The target is a DUF1579 domain-containing protein from Geothrix.

Target sequence: MRRVLPLLLPVMLGAMSPADRTPEQRQFDFWVGDWEVRDAKGQRLGHNRVVALLDGAVLQEHWQGSQGGSGTSLNAYLPARKAWRQCWVDAKGGSLDLMGGLEGASMVLRGTTEGPKGRLLERITWTPLPDGRVRQLWEQSPDSGATWTVSFDGYYSRVKP

Starting minibinder sequence: DIKDGYDFEGMTKQEKIRYMFEKYAAAVREKAGDLYTREELEEFARLPLAHMFGPDALEELRR

The predicted pose of the binder on its target:
Amino acid sequence: MRRVLPLLLPVMLGAMSPADRTPEQRQFDFWVGDWEVRDAKGQRLGHNRVVALLDGAVLQEHWQGSQGGSGTSLNAYLPARKAWRQCWVDAKGGSLDLMGGLEGASMVLRGTTEGPKGRLLERITWTPLPDGRVRQLWEQSPDSGATWTVSFDGYYSRVKP
Amino acid sequence: DIKDGYDFEGMTKQEKIRYMFEKYAAAVREKAGDLYTREELEEFARLPLAHMFGPDALEELRR
């Protein structure tokens, strides 16, 4: 009988090895890393460290705005919901709960907050770019999704190999 | 050199918050005209401004 040689899976730069995770659990791996975040004009917006926890089942974000904002989030694929969930919190109890999944190559998560005219829709889109950056686009709709306005547009560049 | 970048050099924190808010407000007004008051636009921006500048950013803007 012939033994089958194990194939060595490539180790992705800035990501955990995906050996035992589901395909869905790997969908957000492109966000893992140590990142400097700038707008399209080069203005520094902050630094984000995204680490894999629980053998890659959970991603934890550590955001530090260059002008003083900070917060953390936990991100996971929920098989029972067939969706990704993010729970974001900051140091003063500001929070954002989001759900969603892949739309094409982008991770798109949605939620709501309360505003002066009722619910404010929140939409955040992470797009891996061909040059190895990640774009994070945050949009809000005060009119139930009829119009969307950008409130944050950040480009992630890795700070470590 | 930050020749084409805009890094807020020479601006106070309040001036930086105001700059970012005014960009957001202009973008909303382009789509919605005068549908929202300034105060409403400020509250829409509360969480994104806190993300960039800290949880008291809107109150700092209003000082």

The structures and the effects on binding described here all came from computation, and none was measured in an experiment.

We began with two mutations in the binder's first helix, Y to F at position 24 and K to H at position 31. Y24 lay against the target's strand residues T149 and S151, while K31 touched target T147 and hydrogen-bonded to the backbone of W148. The pair was computed to be strongly unfavorable, and the variant could not be placed reliably on the target. Losing the tyrosine hydroxyl or the lysine's reach might have been responsible, but this step could not separate them. The starting design remained our template, the best design so far.

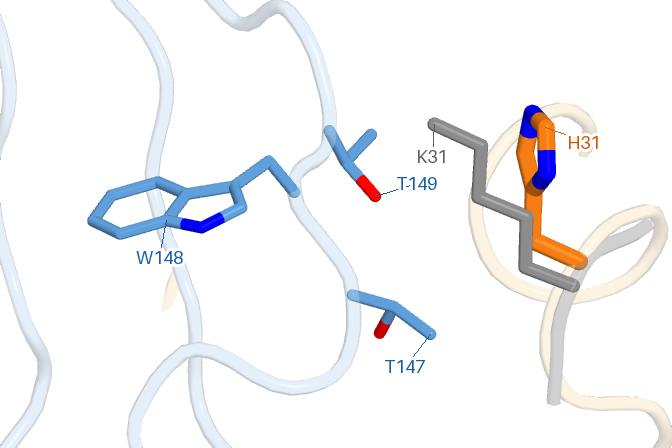
K to H at position 31, overlaid on the earlier design's pose near target T147, W148 and T149, with the old side chain gray, the new one orange and target residues blue. The close-ups each come from a single predicted structure, whose polar contacts are dashed; the text counts only contacts that most of the models share.

Next came Y to F at position 6, in the binder's N-terminal loop, where the tyrosine only grazed target K41 and Q43. Predicted binding improved, and this became the template. The phenylalanine just brushed Q43, and binder F8 lost its backbone hydrogen bond to that residue, so the contacts did not explain the gain.

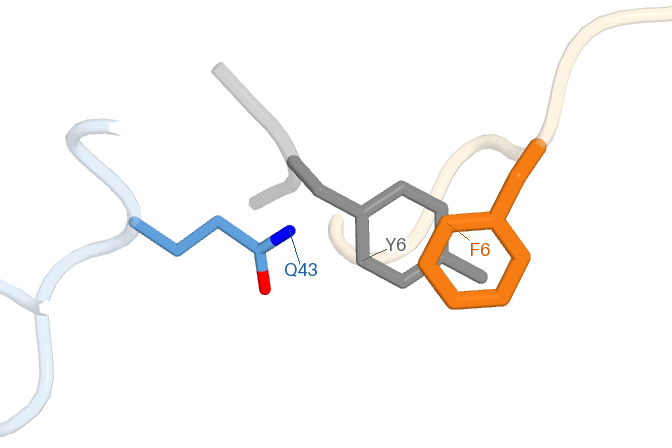
Y to F at position 6 beside target Q43, with the old binder overlaid on the new pose.

We then tried Y to I at position 24. In this template, the tyrosine hydrogen-bonded to target Q140 as well as resting on T149 and S151. Predicted binding was sharply reduced, with no dependable pose, and the template was kept. A short, branched hydrocarbon probably could replace neither the flat ring nor its polar tip.

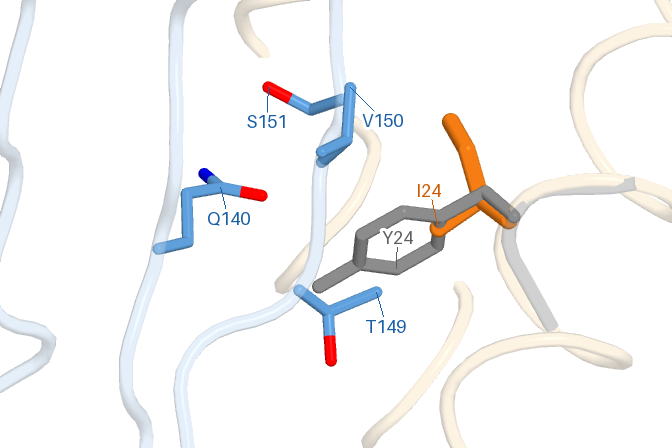
Y to I at position 24, overlaid on the earlier design's pose near target Q140, T149, V150 and S151.

The following step was Y to N at position 24, replacing the same link to target Q140, T149 and S151. This variant was expected to be a much weaker binder and was set aside. The asparagine hydrogen-bonded to S151, but the ring's packing and the bond to Q140 were gone, as was binder K31's bond to the target's W148 backbone. Polarity alone apparently could not make up for tyrosine's size and reach.

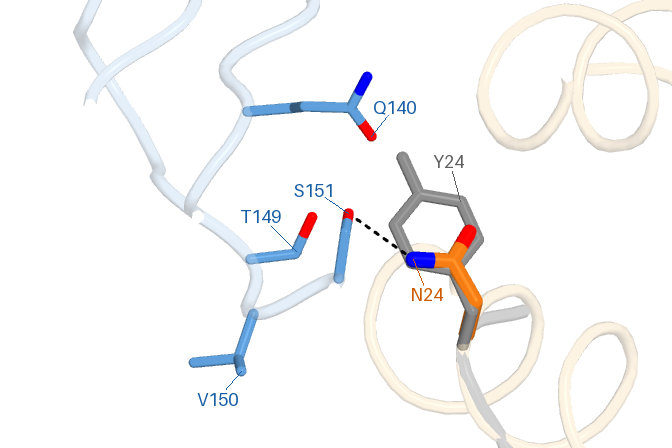
Y to N at position 24, with target Q140, T149, V150 and S151.

Three mutations then came together: K to S at position 3, E to D at position 40 and F to M at position 44. K3, in the N-terminal loop, had no lasting contact with the target. In the second helix, E40 leaned on target P116 and K117 and formed a salt bridge with the latter. F44 sat against target P116, L120 and P142, with a backbone hydrogen bond to Q140.

The combination was computed to be favorable and became the template. S3 also made no lasting contact, D40 kept the salt bridge and the packing on P116, and M44 kept all of the phenylalanine's partners. Binder E43 came away from P116. A flexible methionine may have settled more easily into this nonpolar patch, but no single mutation could be credited.

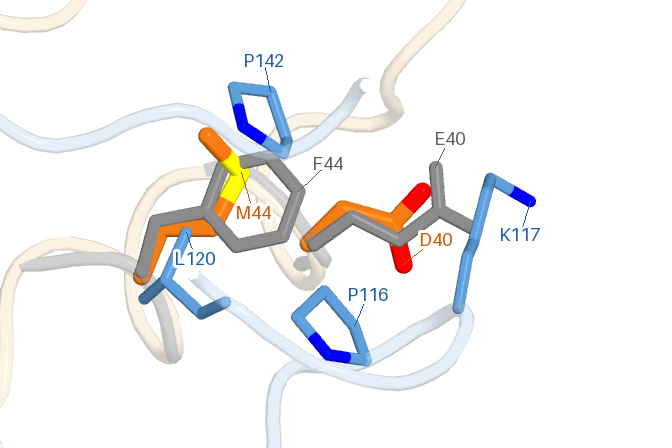
F to M at position 44 and E to D at position 40, with target P116, K117, L120 and P142.

The next step paired F to W at position 8 with A to H at position 32. The loop residue F8 rested on target Q43, while A32, in the first helix, had no steady partner. The result was expected to be a stronger binder, and both mutations were carried forward. W8 stayed on Q43 and hydrogen-bonded to the backbone of target R44. H32 reached a target loop, packing against D143 and hydrogen-bonding to T147. Binder F6, K13 and L35 also gained contact with target Q43, Q67 and K117, respectively. Both new side chains are larger and can donate hydrogen bonds, so either might have helped by extending the interface.

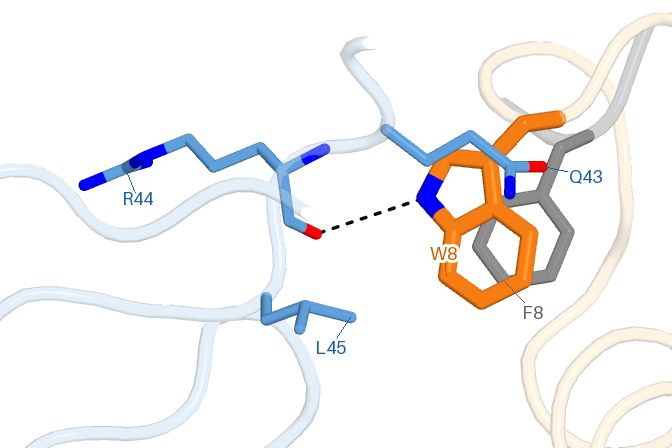
F to W at position 8, with target Q43, R44 and L45.

Back in the first helix, we looked at A to S at position 27, where the alanine scarcely reached target T149. Predicted binding was essentially unchanged, and the template stood. The serine was just as peripheral, its hydroxyl apparently finding no partner, and binder E43 lost a contact with target P116.

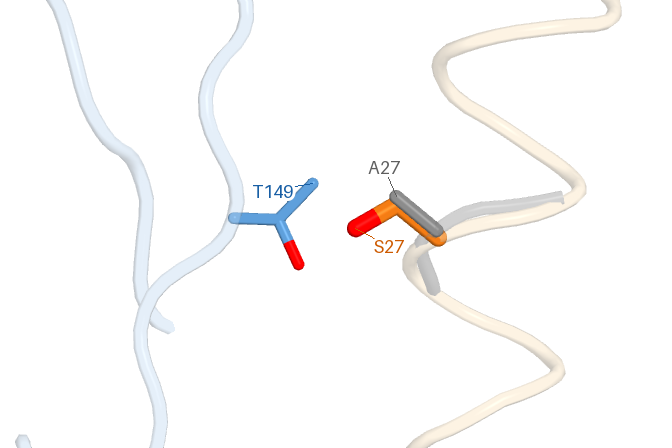
A to S at position 27, beside target T149.

Then came P to Y at position 48, in the second helix. The proline nestled against the target's strand residues W138, Q140 and S151. The mutation was computed to be unfavorable and was dropped. The tyrosine touched W138 and S151 but not Q140, while binder Y24 lost its packing on S151 and E43 its packing on P116. The larger ring probably crowded a spot that compact proline had shared with Y24.

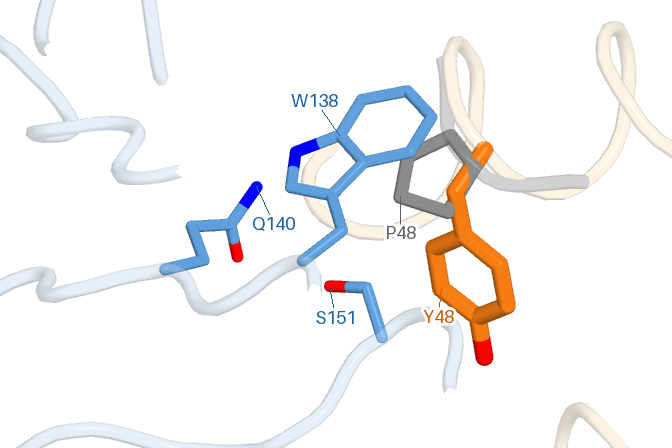
P to Y at position 48, with target W138, Q140 and S151.

We next combined Y to N at position 24 with G to N at position 54. Y24 still engaged target Q140, T149 and S151, whereas G54, in the loop after the second helix, made only glancing contact with target G68 and G69. Predicted binding was greatly reduced, no reliable pose emerged, and we kept the template. The mutation at 24 had been very costly by itself and was the likely cause, which left the effect of N54 unknown.

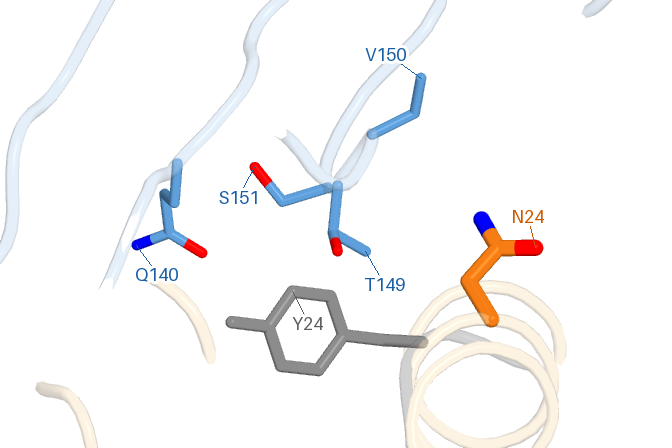
Y to N at position 24, overlaid on the earlier design's pose near target Q140, T149, V150 and S151.

Another step took Y to D at position 19, a first-helix tyrosine that hydrogen-bonded to target K41. This was computed to be favorable and gave us a new template. The aspartate had no steady target contact, and binder K13 and E43 lost their packing on target Q67 and P116. However, binder I2 now lay on the target's strand residues V150, S151 and F152. Removing the bulky ring may have let the N-terminus settle there, which would make the benefit indirect.

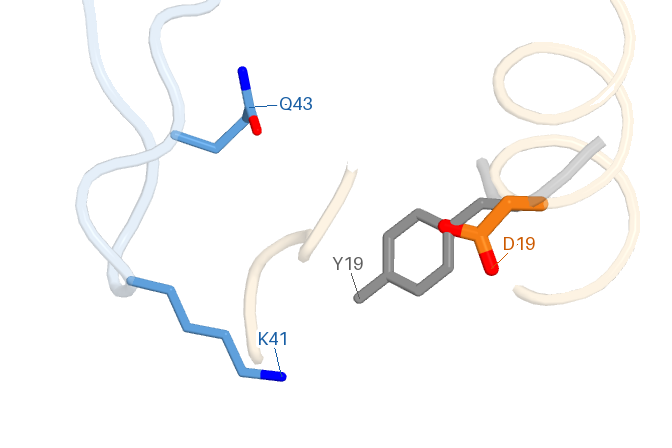
Y to D at position 19, with target K41 and Q43.

Between the helices, we tried L to E at position 35, where the leucine only skimmed target K117. The mutation was computed to be about neutral and was not kept. E35 made a backbone hydrogen bond with K117 but no salt bridge, and binder L47 lost contact with target L96. Placing opposite charges near each other was apparently not enough.

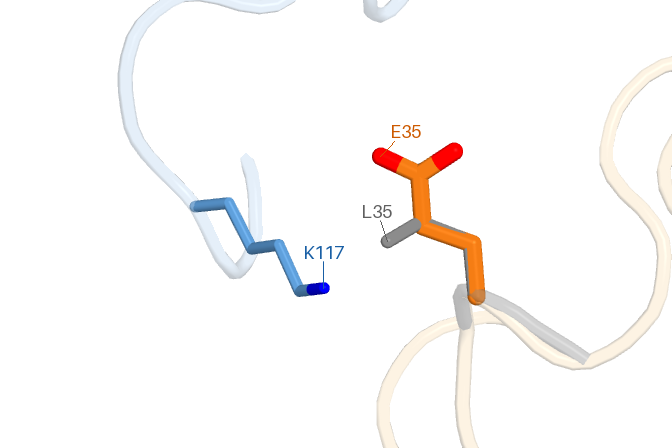
L to E at position 35, beside target K117.

We returned to the N-terminal loop with W to F at position 8. The tryptophan now lay against target Q43 and Q67, with a backbone hydrogen bond to Q43. Predicted binding was roughly unchanged, so W8 stayed. Phenylalanine preserved those interactions, although binder F6 and L47 lost their packing on target L45 and L96. Either ring seemed adequate here, which cautioned against crediting the earlier paired gain to tryptophan alone.

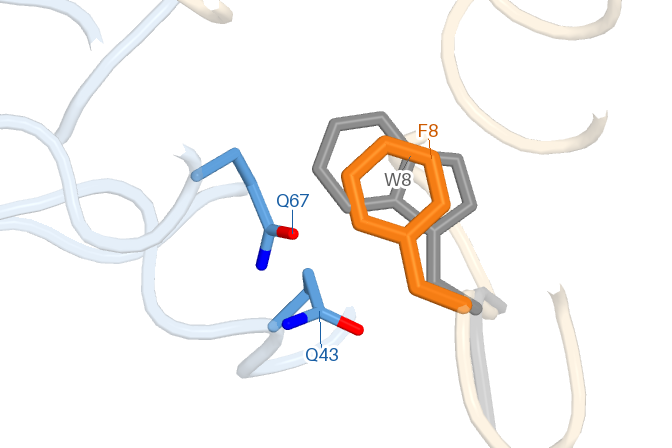
W to F at position 8, with target Q43 and Q67.

The next pair was F to Y at position 6 and K to R at position 31. F6 by now rested on target Q43 and L45 and had a backbone hydrogen bond to D39, while K31 lay on target T147. The variant was expected to bind about as well as the template, which we retained. Both replacements reproduced the old contacts. The earlier preference for phenylalanine at 6 may have depended on the loop's arrangement, though the arginine could also have masked it.

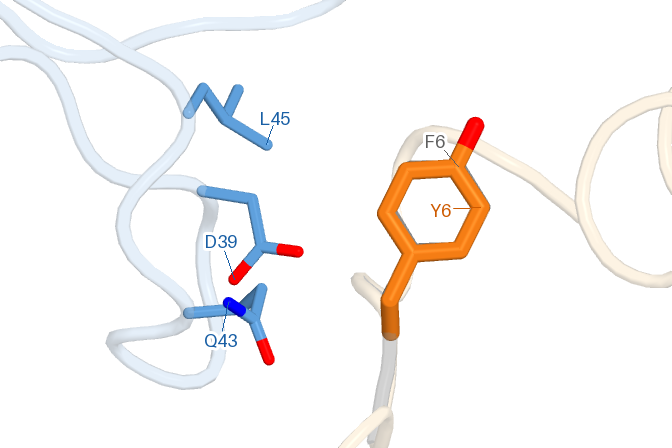
F to Y at position 6, with target D39, Q43 and L45.

We then tested A to T at position 27, where the alanine was still just within reach of target T149. Predicted binding hardly changed, and alanine stayed. The threonine did pack against T149, and binder K31 regained its hydrogen bond to the target's W148 backbone. Why these additions brought no computed benefit was unclear.

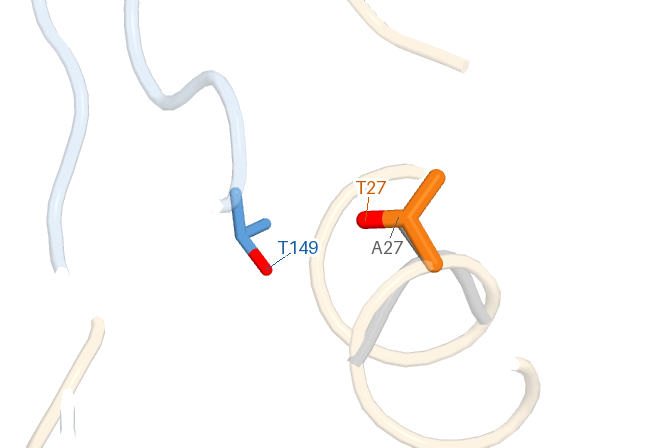
A to T at position 27, beside target T149.

In the second helix came M to N at position 44. The methionine covered target P116, L120 and P142 and had a backbone hydrogen bond to Q140. This mutation was computed to be roughly neutral and was not adopted. Asparagine kept L120 and the hydrogen bond but let go of both prolines, and binder P48 lost contact with Q140. Meanwhile binder D40, E43 and M52 gained packing on target K117, P116 and Q67, respectively, which may have offset those losses.

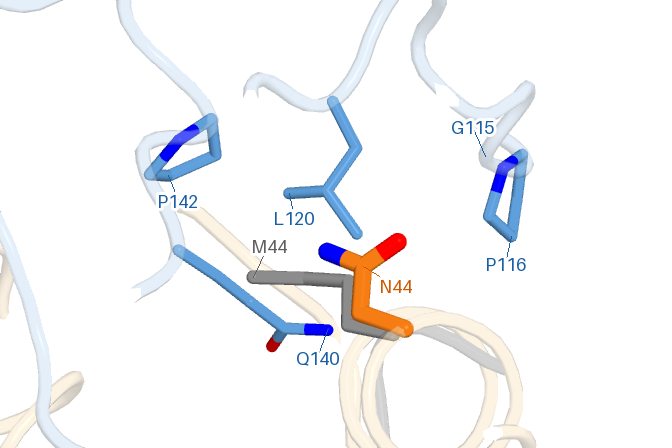
M to N at position 44, with target G115, P116, L120, Q140 and P142.

We also combined W to K at position 8 with K to F at position 31. W8 sat on target Q43 and Q67, with its backbone bond to Q43, and K31 touched target T147. The variant was expected to be a far weaker binder, and the template held. F31 still touched T147, but K8 had no lasting contact. Binder I2 also came off target V150 and F152, and S3 lost a hydrogen bond to target D153. Losing the ring at 8 plausibly loosened the whole N-terminal loop, although F31 could have contributed.

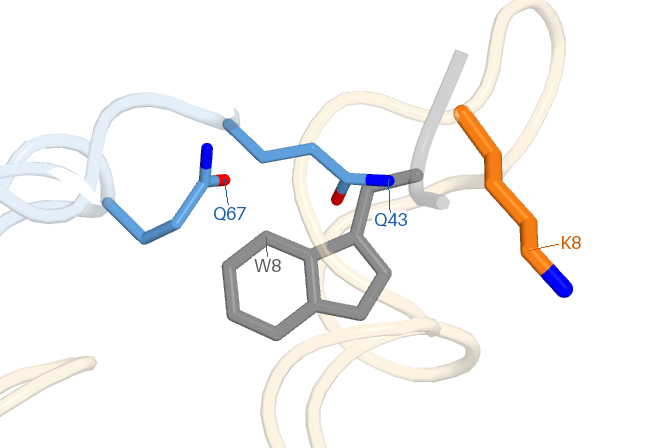
W to K at position 8, with target Q43 and Q67.

The best design overall was therefore the template that emerged from Y to D at position 19. It also carried S3, F6, W8, H32, D40 and M44. Its interface was modelled with confidence, and its predicted binding was greatly improved over the start.

Final sequence: DISDGFDWEGMTKQEKIRDMFEKYAAAVREKHGDLYTREDLEEMARLPLAHMFGPDALEELRR

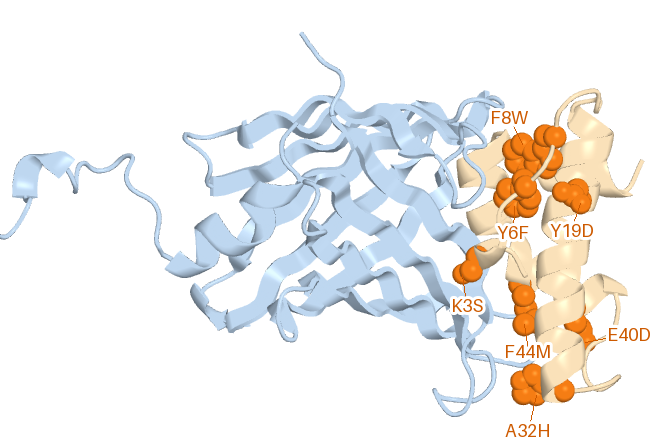
The final complex, with the target pale blue, the binder pale orange and side chains that differ from the start as orange spheres.

So what did this target want from a binder? The predictions most clearly favored tyrosine at binder position 24, with its ring on target T149 and S151 and a hydrogen bond to Q140. Next to it, they preferred compact proline over tyrosine at 48, against target W138, Q140 and S151. They also appeared to favor an aromatic residue, W or F, at 8, on target Q43 and Q67. Aspartate was preferred to tyrosine at 19, perhaps because it let binder I2 reach the target's V150 to F152 strand.

Around these, the best model placed binder H32 on target D143 and T147, an acidic residue at 40 against target K117, and M44 on target P116, L120 and P142, though asparagine was tolerated there. Binder L47, H51 and M52 covered a largely aromatic target surface including W63, W88, W138 and F152, but they were never mutated, so their preferences remained untested.

The predictions argued against replacing Y24, putting a large ring at 48 and, less certainly, putting lysine at 8. The small changes at 27 and the added charge at 35 brought no predicted gain, even when they made a new contact.